Interviewer: The target is a DUF4258 domain-containing protein from Bacteroidota, possibly a single domain of it, and the binder is an antibody Fv.

Target sequence: MLFEYSNHCLEQMHVRNISKQIIDSVMNKPDSIIYEKNKQQIYQKVTGQYLYRVFVNANRIPTLIKTVYKTSKISKYKTL

Starting design: VH: EVQLVESGGGLVQPGGSLRLSCAASEFTVSEYSMSWVRQAPGKGLEWVSVISREGYAYYADSVKGRFTISRDNSKNTLYLQMNSLRAEDTGVYYCARLHVGGIEYWGQGTLVTVSS VL: DIQMTQSPSSLSASVGDRVTITCQASQDILELLNWYQQKPGKAPKLLIFDADSLATGVPSRFSASGSGTDFTFTISSLQPEDIATYYCHQEFSYPGTFGQGTRLEIK

How does the antibody sit?

Designer: Every structure and binding outcome here comes from computation, not experiment. Numbering is sequential along each chain; antibody residues carry VH or VL, and unprefixed residues are the target's.

VH CDR-H1 and CDR-H2 cover the helical residues E11, H14 and V15 and the adjoining N17, while VL CDR-L3 hydrogen-bonds through its backbone to H8, Q12 and R16. CDR-H3 and CDR-L1 lie against the target's strands, and CDR-L2 reaches K73 and K76.

Interviewer: What happens with VH S33L and VL L30Y/F49Q?

Designer: Computed binding falls sharply, and no reliable pose emerges. Originally, VH S33 hydrogen-bonds to the V15 backbone, VL L30 rests on F55, and framework residue VL F49 grazes K73. Leucine cannot make serine's side-chain bond, but any of the three mutations could be responsible.

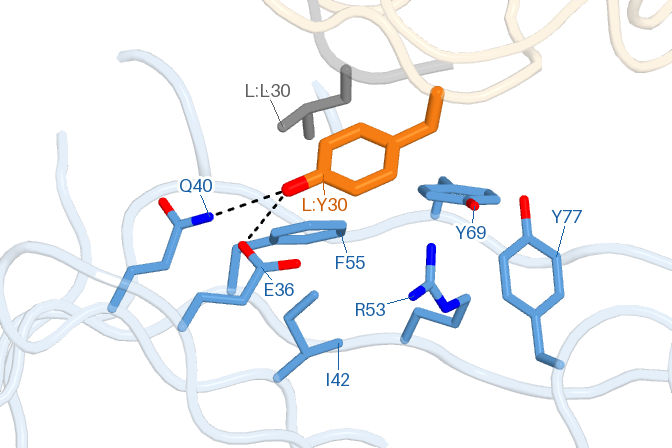
VL L30Y is shown near R53, F55 and Y69, with the old side chain gray, the new one orange and target residues blue. These views use one predicted model apiece and draw its polar contacts as dashes; the description keeps to bonds found in a majority of the models.

Interviewer: And VH Y58G with VL L54F?

Designer: That mutant is predicted to be strongly deleterious, and the model cannot place it confidently. VH Y58 lies against E11 and V15 and hydrogen-bonds to H14, whereas VL L54 has no consistent contact. Removing the tyrosine side chain is a plausible cause, though it isn't isolated.

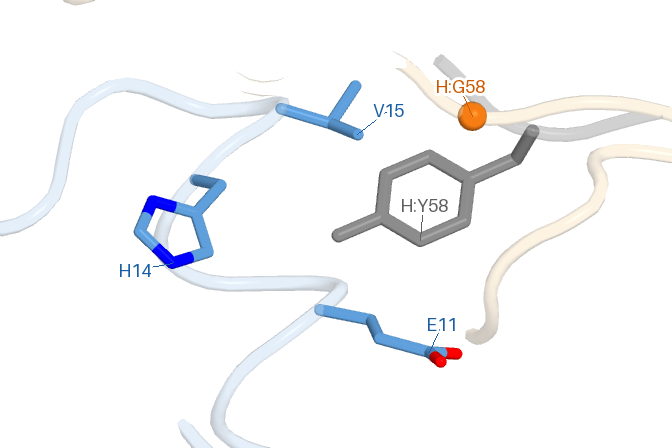
VH Y58G is shown with E11, H14 and V15.

Interviewer: How about VH Y56T with VL L32Y/F92H?

Designer: It underperforms badly in silico. In the starting design, VH Y56 leans on H14, VL L32 meets Y69, and the VL F92 backbone bonds to H8 and Q12. Without a dependable mutant pose, the contacts cannot tell us which change matters.

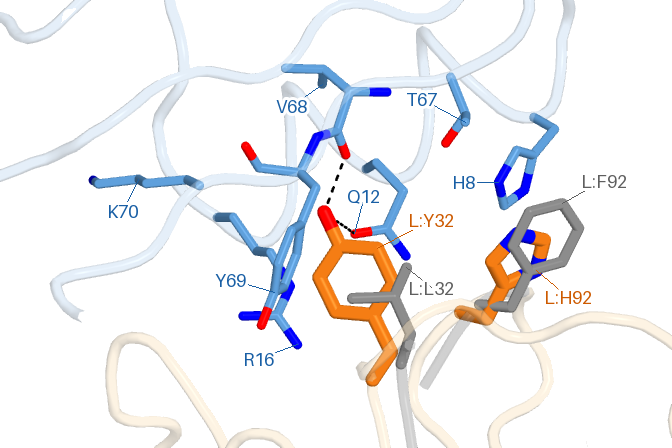
VL L32Y/F92H appears with H8, Q12, R16 and Y69.

Interviewer: What about VH Y32R/Y58R with VL F92L?

Designer: By the model, it is less likely to bind. VH R58 trades tyrosine's packing and H14 hydrogen bond for a salt bridge to E11. VL L92 keeps the backbone bonds and touches H8, while VH position 32 stays out of steady contact. New contacts to T71 and K73 appear elsewhere, but perhaps cannot repay the lost ring. The starting design remains the running best.

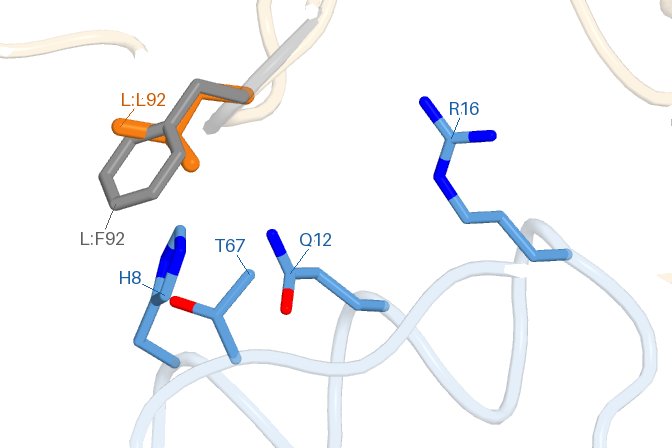
VL F92L is drawn with H8, Q12, R16 and T67.

Interviewer: What does VL D50E/S53D do in CDR-L2?

Designer: Computed binding goes up, and this becomes the running best. VL D50 only brushes T71, but the longer glutamate hydrogen-bonds to T71 and Y77, and through its backbone to K76. VL D53 keeps serine's contact with K73 and adds a salt bridge to K76. Extra reach and negative charge probably suit this lysine-rich patch, though the two contributions cannot be separated.

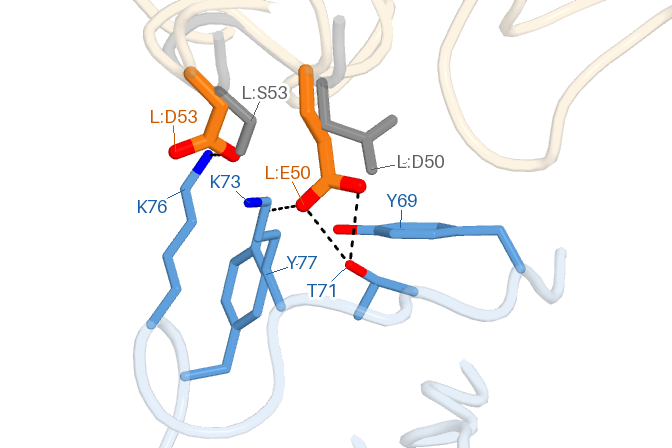
VL D50E/S53D is shown with T71, K73, K76 and Y77.

Interviewer: And VL F92A/S93T in CDR-L3?

Designer: The pair is predicted to be deleterious. VL A92 retains a backbone bond to R16 but loses the one to Q12, along with phenylalanine's packing against H8. VL T93, like the serine, makes only glancing contact. Alanine may be too small to cover H8.

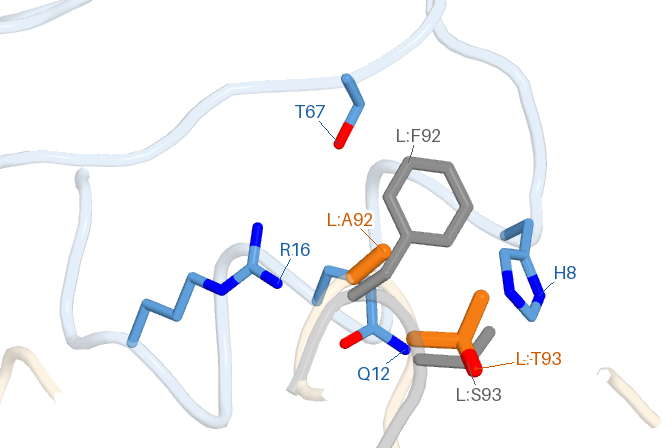
VL F92A/S93T appears alongside H8, Q12 and R16.

Interviewer: How does VL Y94E fare?

Designer: It is predicted to be neutral, and isn't kept. Tyrosine contacts V15 and R16; glutamate holds only V15, while VL F92 gains a backbone bond to H8. The aromatic ring seems dispensable here.

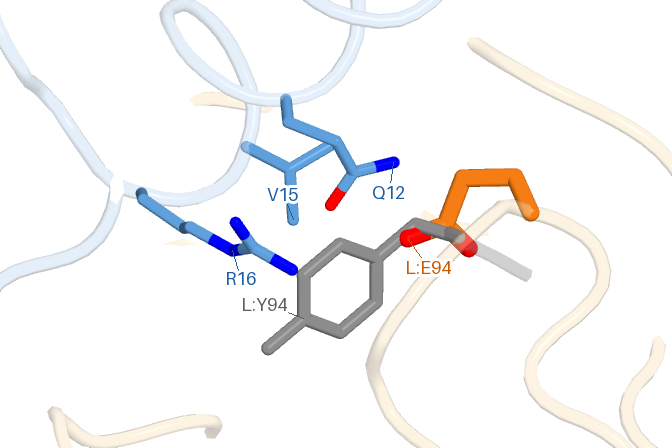
VL Y94E is drawn with Q12, V15 and R16.

Interviewer: What about VH L98P in CDR-H3?

Designer: Computed binding drops steeply. Leucine merely skims V15, and proline makes no stable contact; a hydrogen bond from VL E31 to Y69 also disappears. So little direct contact hardly explains the drop. Proline restricts the backbone and lacks an amide hydrogen, so it may distort the loop.

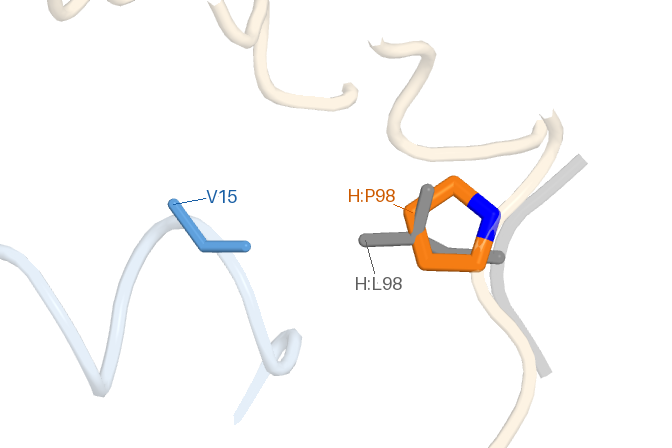
VH L98P is shown with V15.

Interviewer: And VH Y56N in CDR-H2?

Designer: It underperforms in silico. Both residues touch H14, so the contacts alone give no explanation. My inference is that a broad aromatic ring covers histidine better than a small amide does.

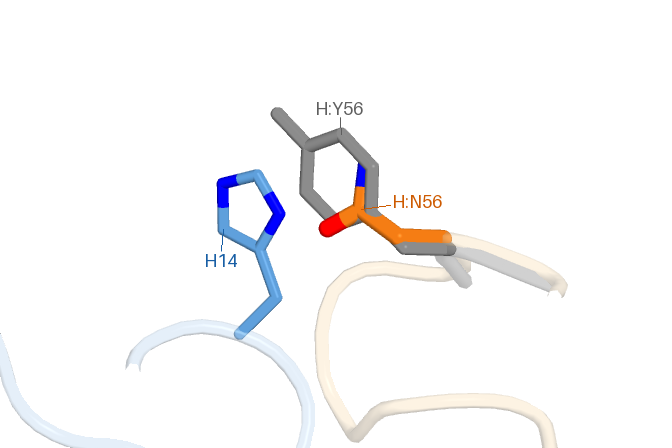
VH Y56N appears with H14.

Interviewer: What comes of VL L32V/E50G/Y94D?

Designer: The model makes it far less likely to bind. VL V32 still meets Y69, but VL G50 gives up the bonds to T71, K76 and Y77. VL D94 leaves V15 and R16 to bond with H8, close to the like-charged E11. R16 loses its bond to VL E91 and picks up CDR-H3 contacts. Lost bonds and charge repulsion could both contribute.

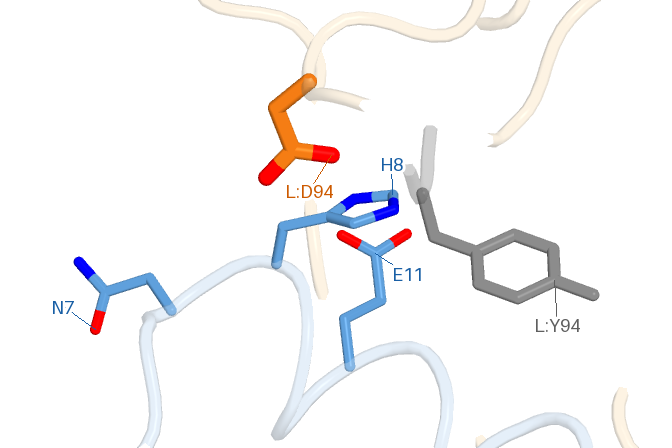
VL Y94D is shown with N7, H8 and E11, the old binder overlaid on the new pose.

Interviewer: How about VL Y94L?

Designer: It outperforms in silico and joins VL D50E/S53D in the running best. Leucine only grazes E11, Q12 and V15, where tyrosine presses on V15 and R16. However, backbone bonds appear from VH R53 to N17 and from VL F92 to H8. Glutamate also gains that H8 bond without benefit, so leucine's advantage may lie in being compact and uncharged near E11.

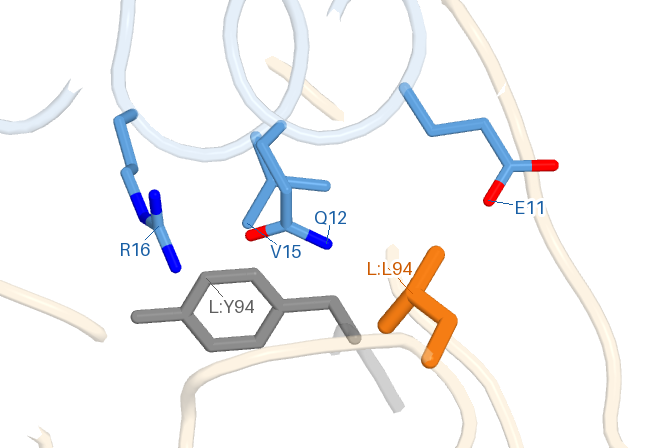
VL Y94L is drawn with E11, Q12, V15 and R16.

Interviewer: What happens with VH Y56F and VL L33F/E91D?

Designer: Computed binding is about unchanged, so the running best stands. VH F56 keeps the H14 contact, VL D91 keeps the backbone bond to R16, and VL position 33 has no lasting contact either way. VL L30 loses its packing against Y69.

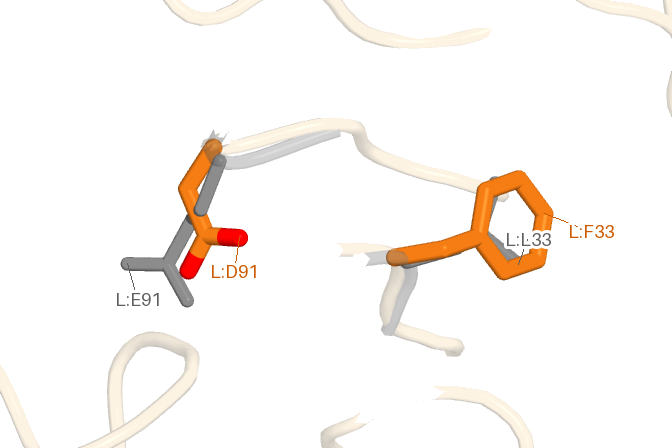
VL L33F/E91D is shown with no target residue close enough to draw.

Interviewer: And VH Y56F alone?

Designer: The prediction is neutral, and it isn't adopted here. Either ring lies against H14. Taken with the asparagine mutant, this suggests the ring matters and the hydroxyl doesn't.

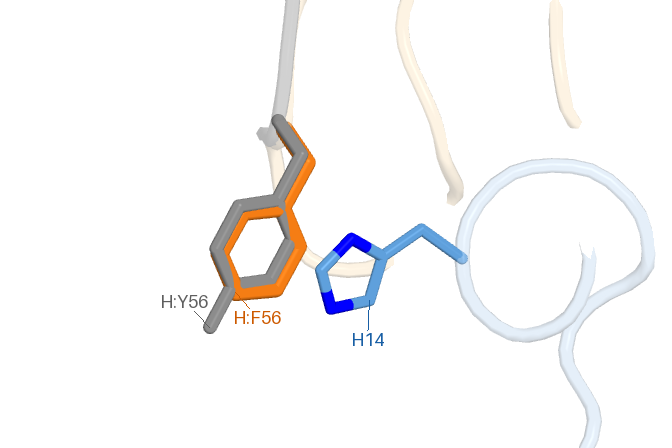
VH Y56F is shown with H14.

Interviewer: What about VL F92H alone?

Designer: It performs about equally in silico, leaving the running best unchanged. Histidine preserves the packing against H8 and the backbone bonds to H8 and R16. Those bonds need no particular side-chain chemistry, and a more polar ring apparently covers H8 adequately.

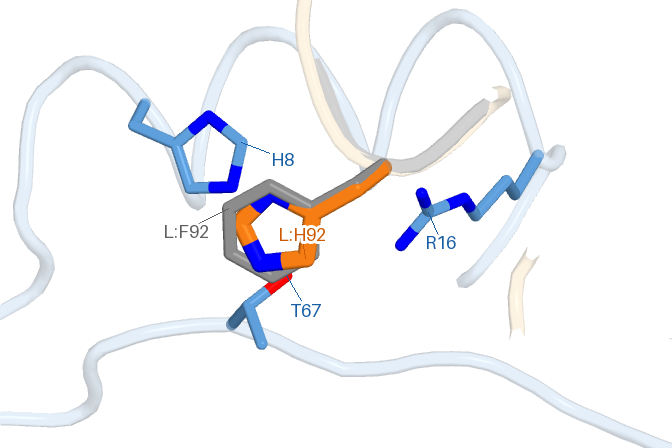
VL F92H appears with H8, R16 and T67.

Interviewer: How does VH Y56F/V100N with VL E91D fare?

Designer: The combination is predicted to be beneficial, and all three mutations enter the running best. VH V100 rests on Y50 and K70; asparagine gives up Y50, keeps K70, and hydrogen-bonds to its backbone, which valine's side chain cannot do. The VH N100 backbone also bonds to R16. VL D91 adds a salt bridge to its R16 backbone bond, and VH F56 stays on H14.

Elsewhere, VL D53 gains a salt bridge to K73 and VL F92 a bond to Q12, while bonds to N17 and the VH Y58 contact with V15 go. The other two mutations appear in neutral mutants, but VH V100N is never seen alone, so the gain belongs to the set.

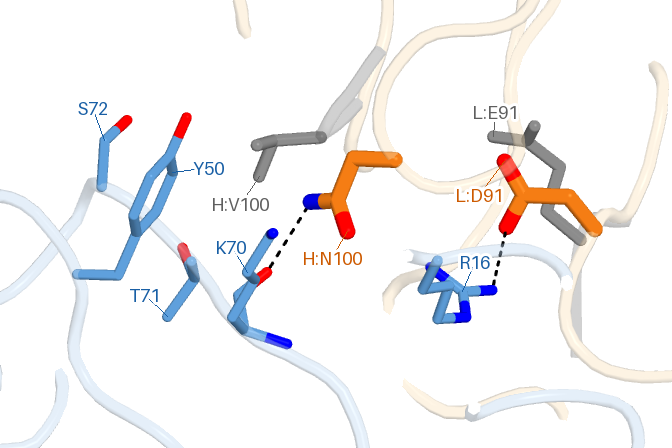
VH V100N and VL E91D are drawn with R16, Y50 and K70.

Interviewer: And VH S52N with VL S93N?

Designer: Computed binding goes down, so neither is kept. VH N52 retains serine's H14 contact and adds a bond to that residue's backbone. VL N93 settles against H8, which serine only brushes, and the N17 bonds return. These added contacts don't explain the decline.

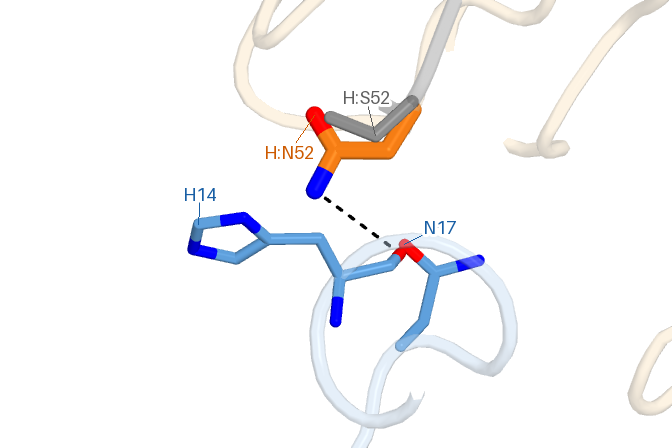
VH S52N is shown with H14 and N17.

Interviewer: Which design is best overall?

Designer: It carries VH Y56F/V100N and VL D50E/S53D/E91D/Y94L. It far outperforms the start in silico, with a confidently predicted interface.

Final design: VH: EVQLVESGGGLVQPGGSLRLSCAASEFTVSEYSMSWVRQAPGKGLEWVSVISREGFAYYADSVKGRFTISRDNSKNTLYLQMNSLRAEDTGVYYCARLHNGGIEYWGQGTLVTVSS VL: DIQMTQSPSSLSASVGDRVTITCQASQDILELLNWYQQKPGKAPKLLIFEADDLATGVPSRFSASGSGTDFTFTISSLQPEDIATYYCHQDFSLPGTFGQGTRLEIK

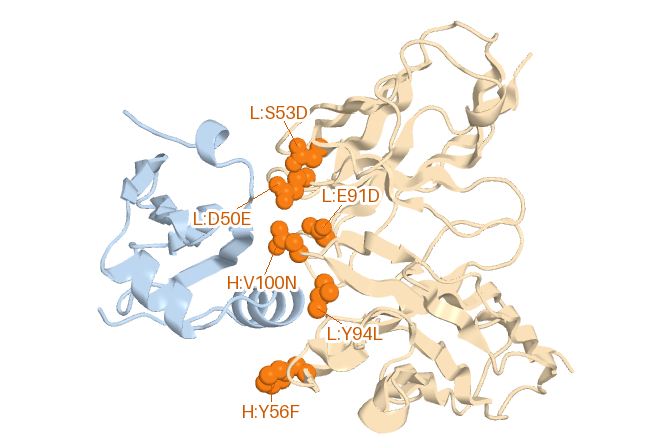
The final complex shows the target in pale blue, the binder in pale orange and side chains that differ from the start as orange spheres.

Interviewer: So what does this target want from a binder?

Designer: Along the helix from H8 to R16, the predictions favor rings: tyrosine or phenylalanine at VH 56, tyrosine at VH 58, and phenylalanine or histidine at VL 92. They prefer leucine at VL 94, beside E11 and V15. The best design also retains VH S33 for the V15 backbone, and VL L30 and VL L32 against the strands' aromatic residues.

Around R16 and K70 they favor polar partners, with VH N100 and VL D91 together. Near T71, K73 and K76 they favor the acidic pair VL E50 and VL D53.

They disfavor proline at VH 98 and asparagine at VH 56. Less certainly, because these come in combinations, they argue against stripping the side chain from VH 58, VL 50 or VL 92, and against aspartate at VL 94. An extra hydrogen bond alone does not ensure better predicted binding.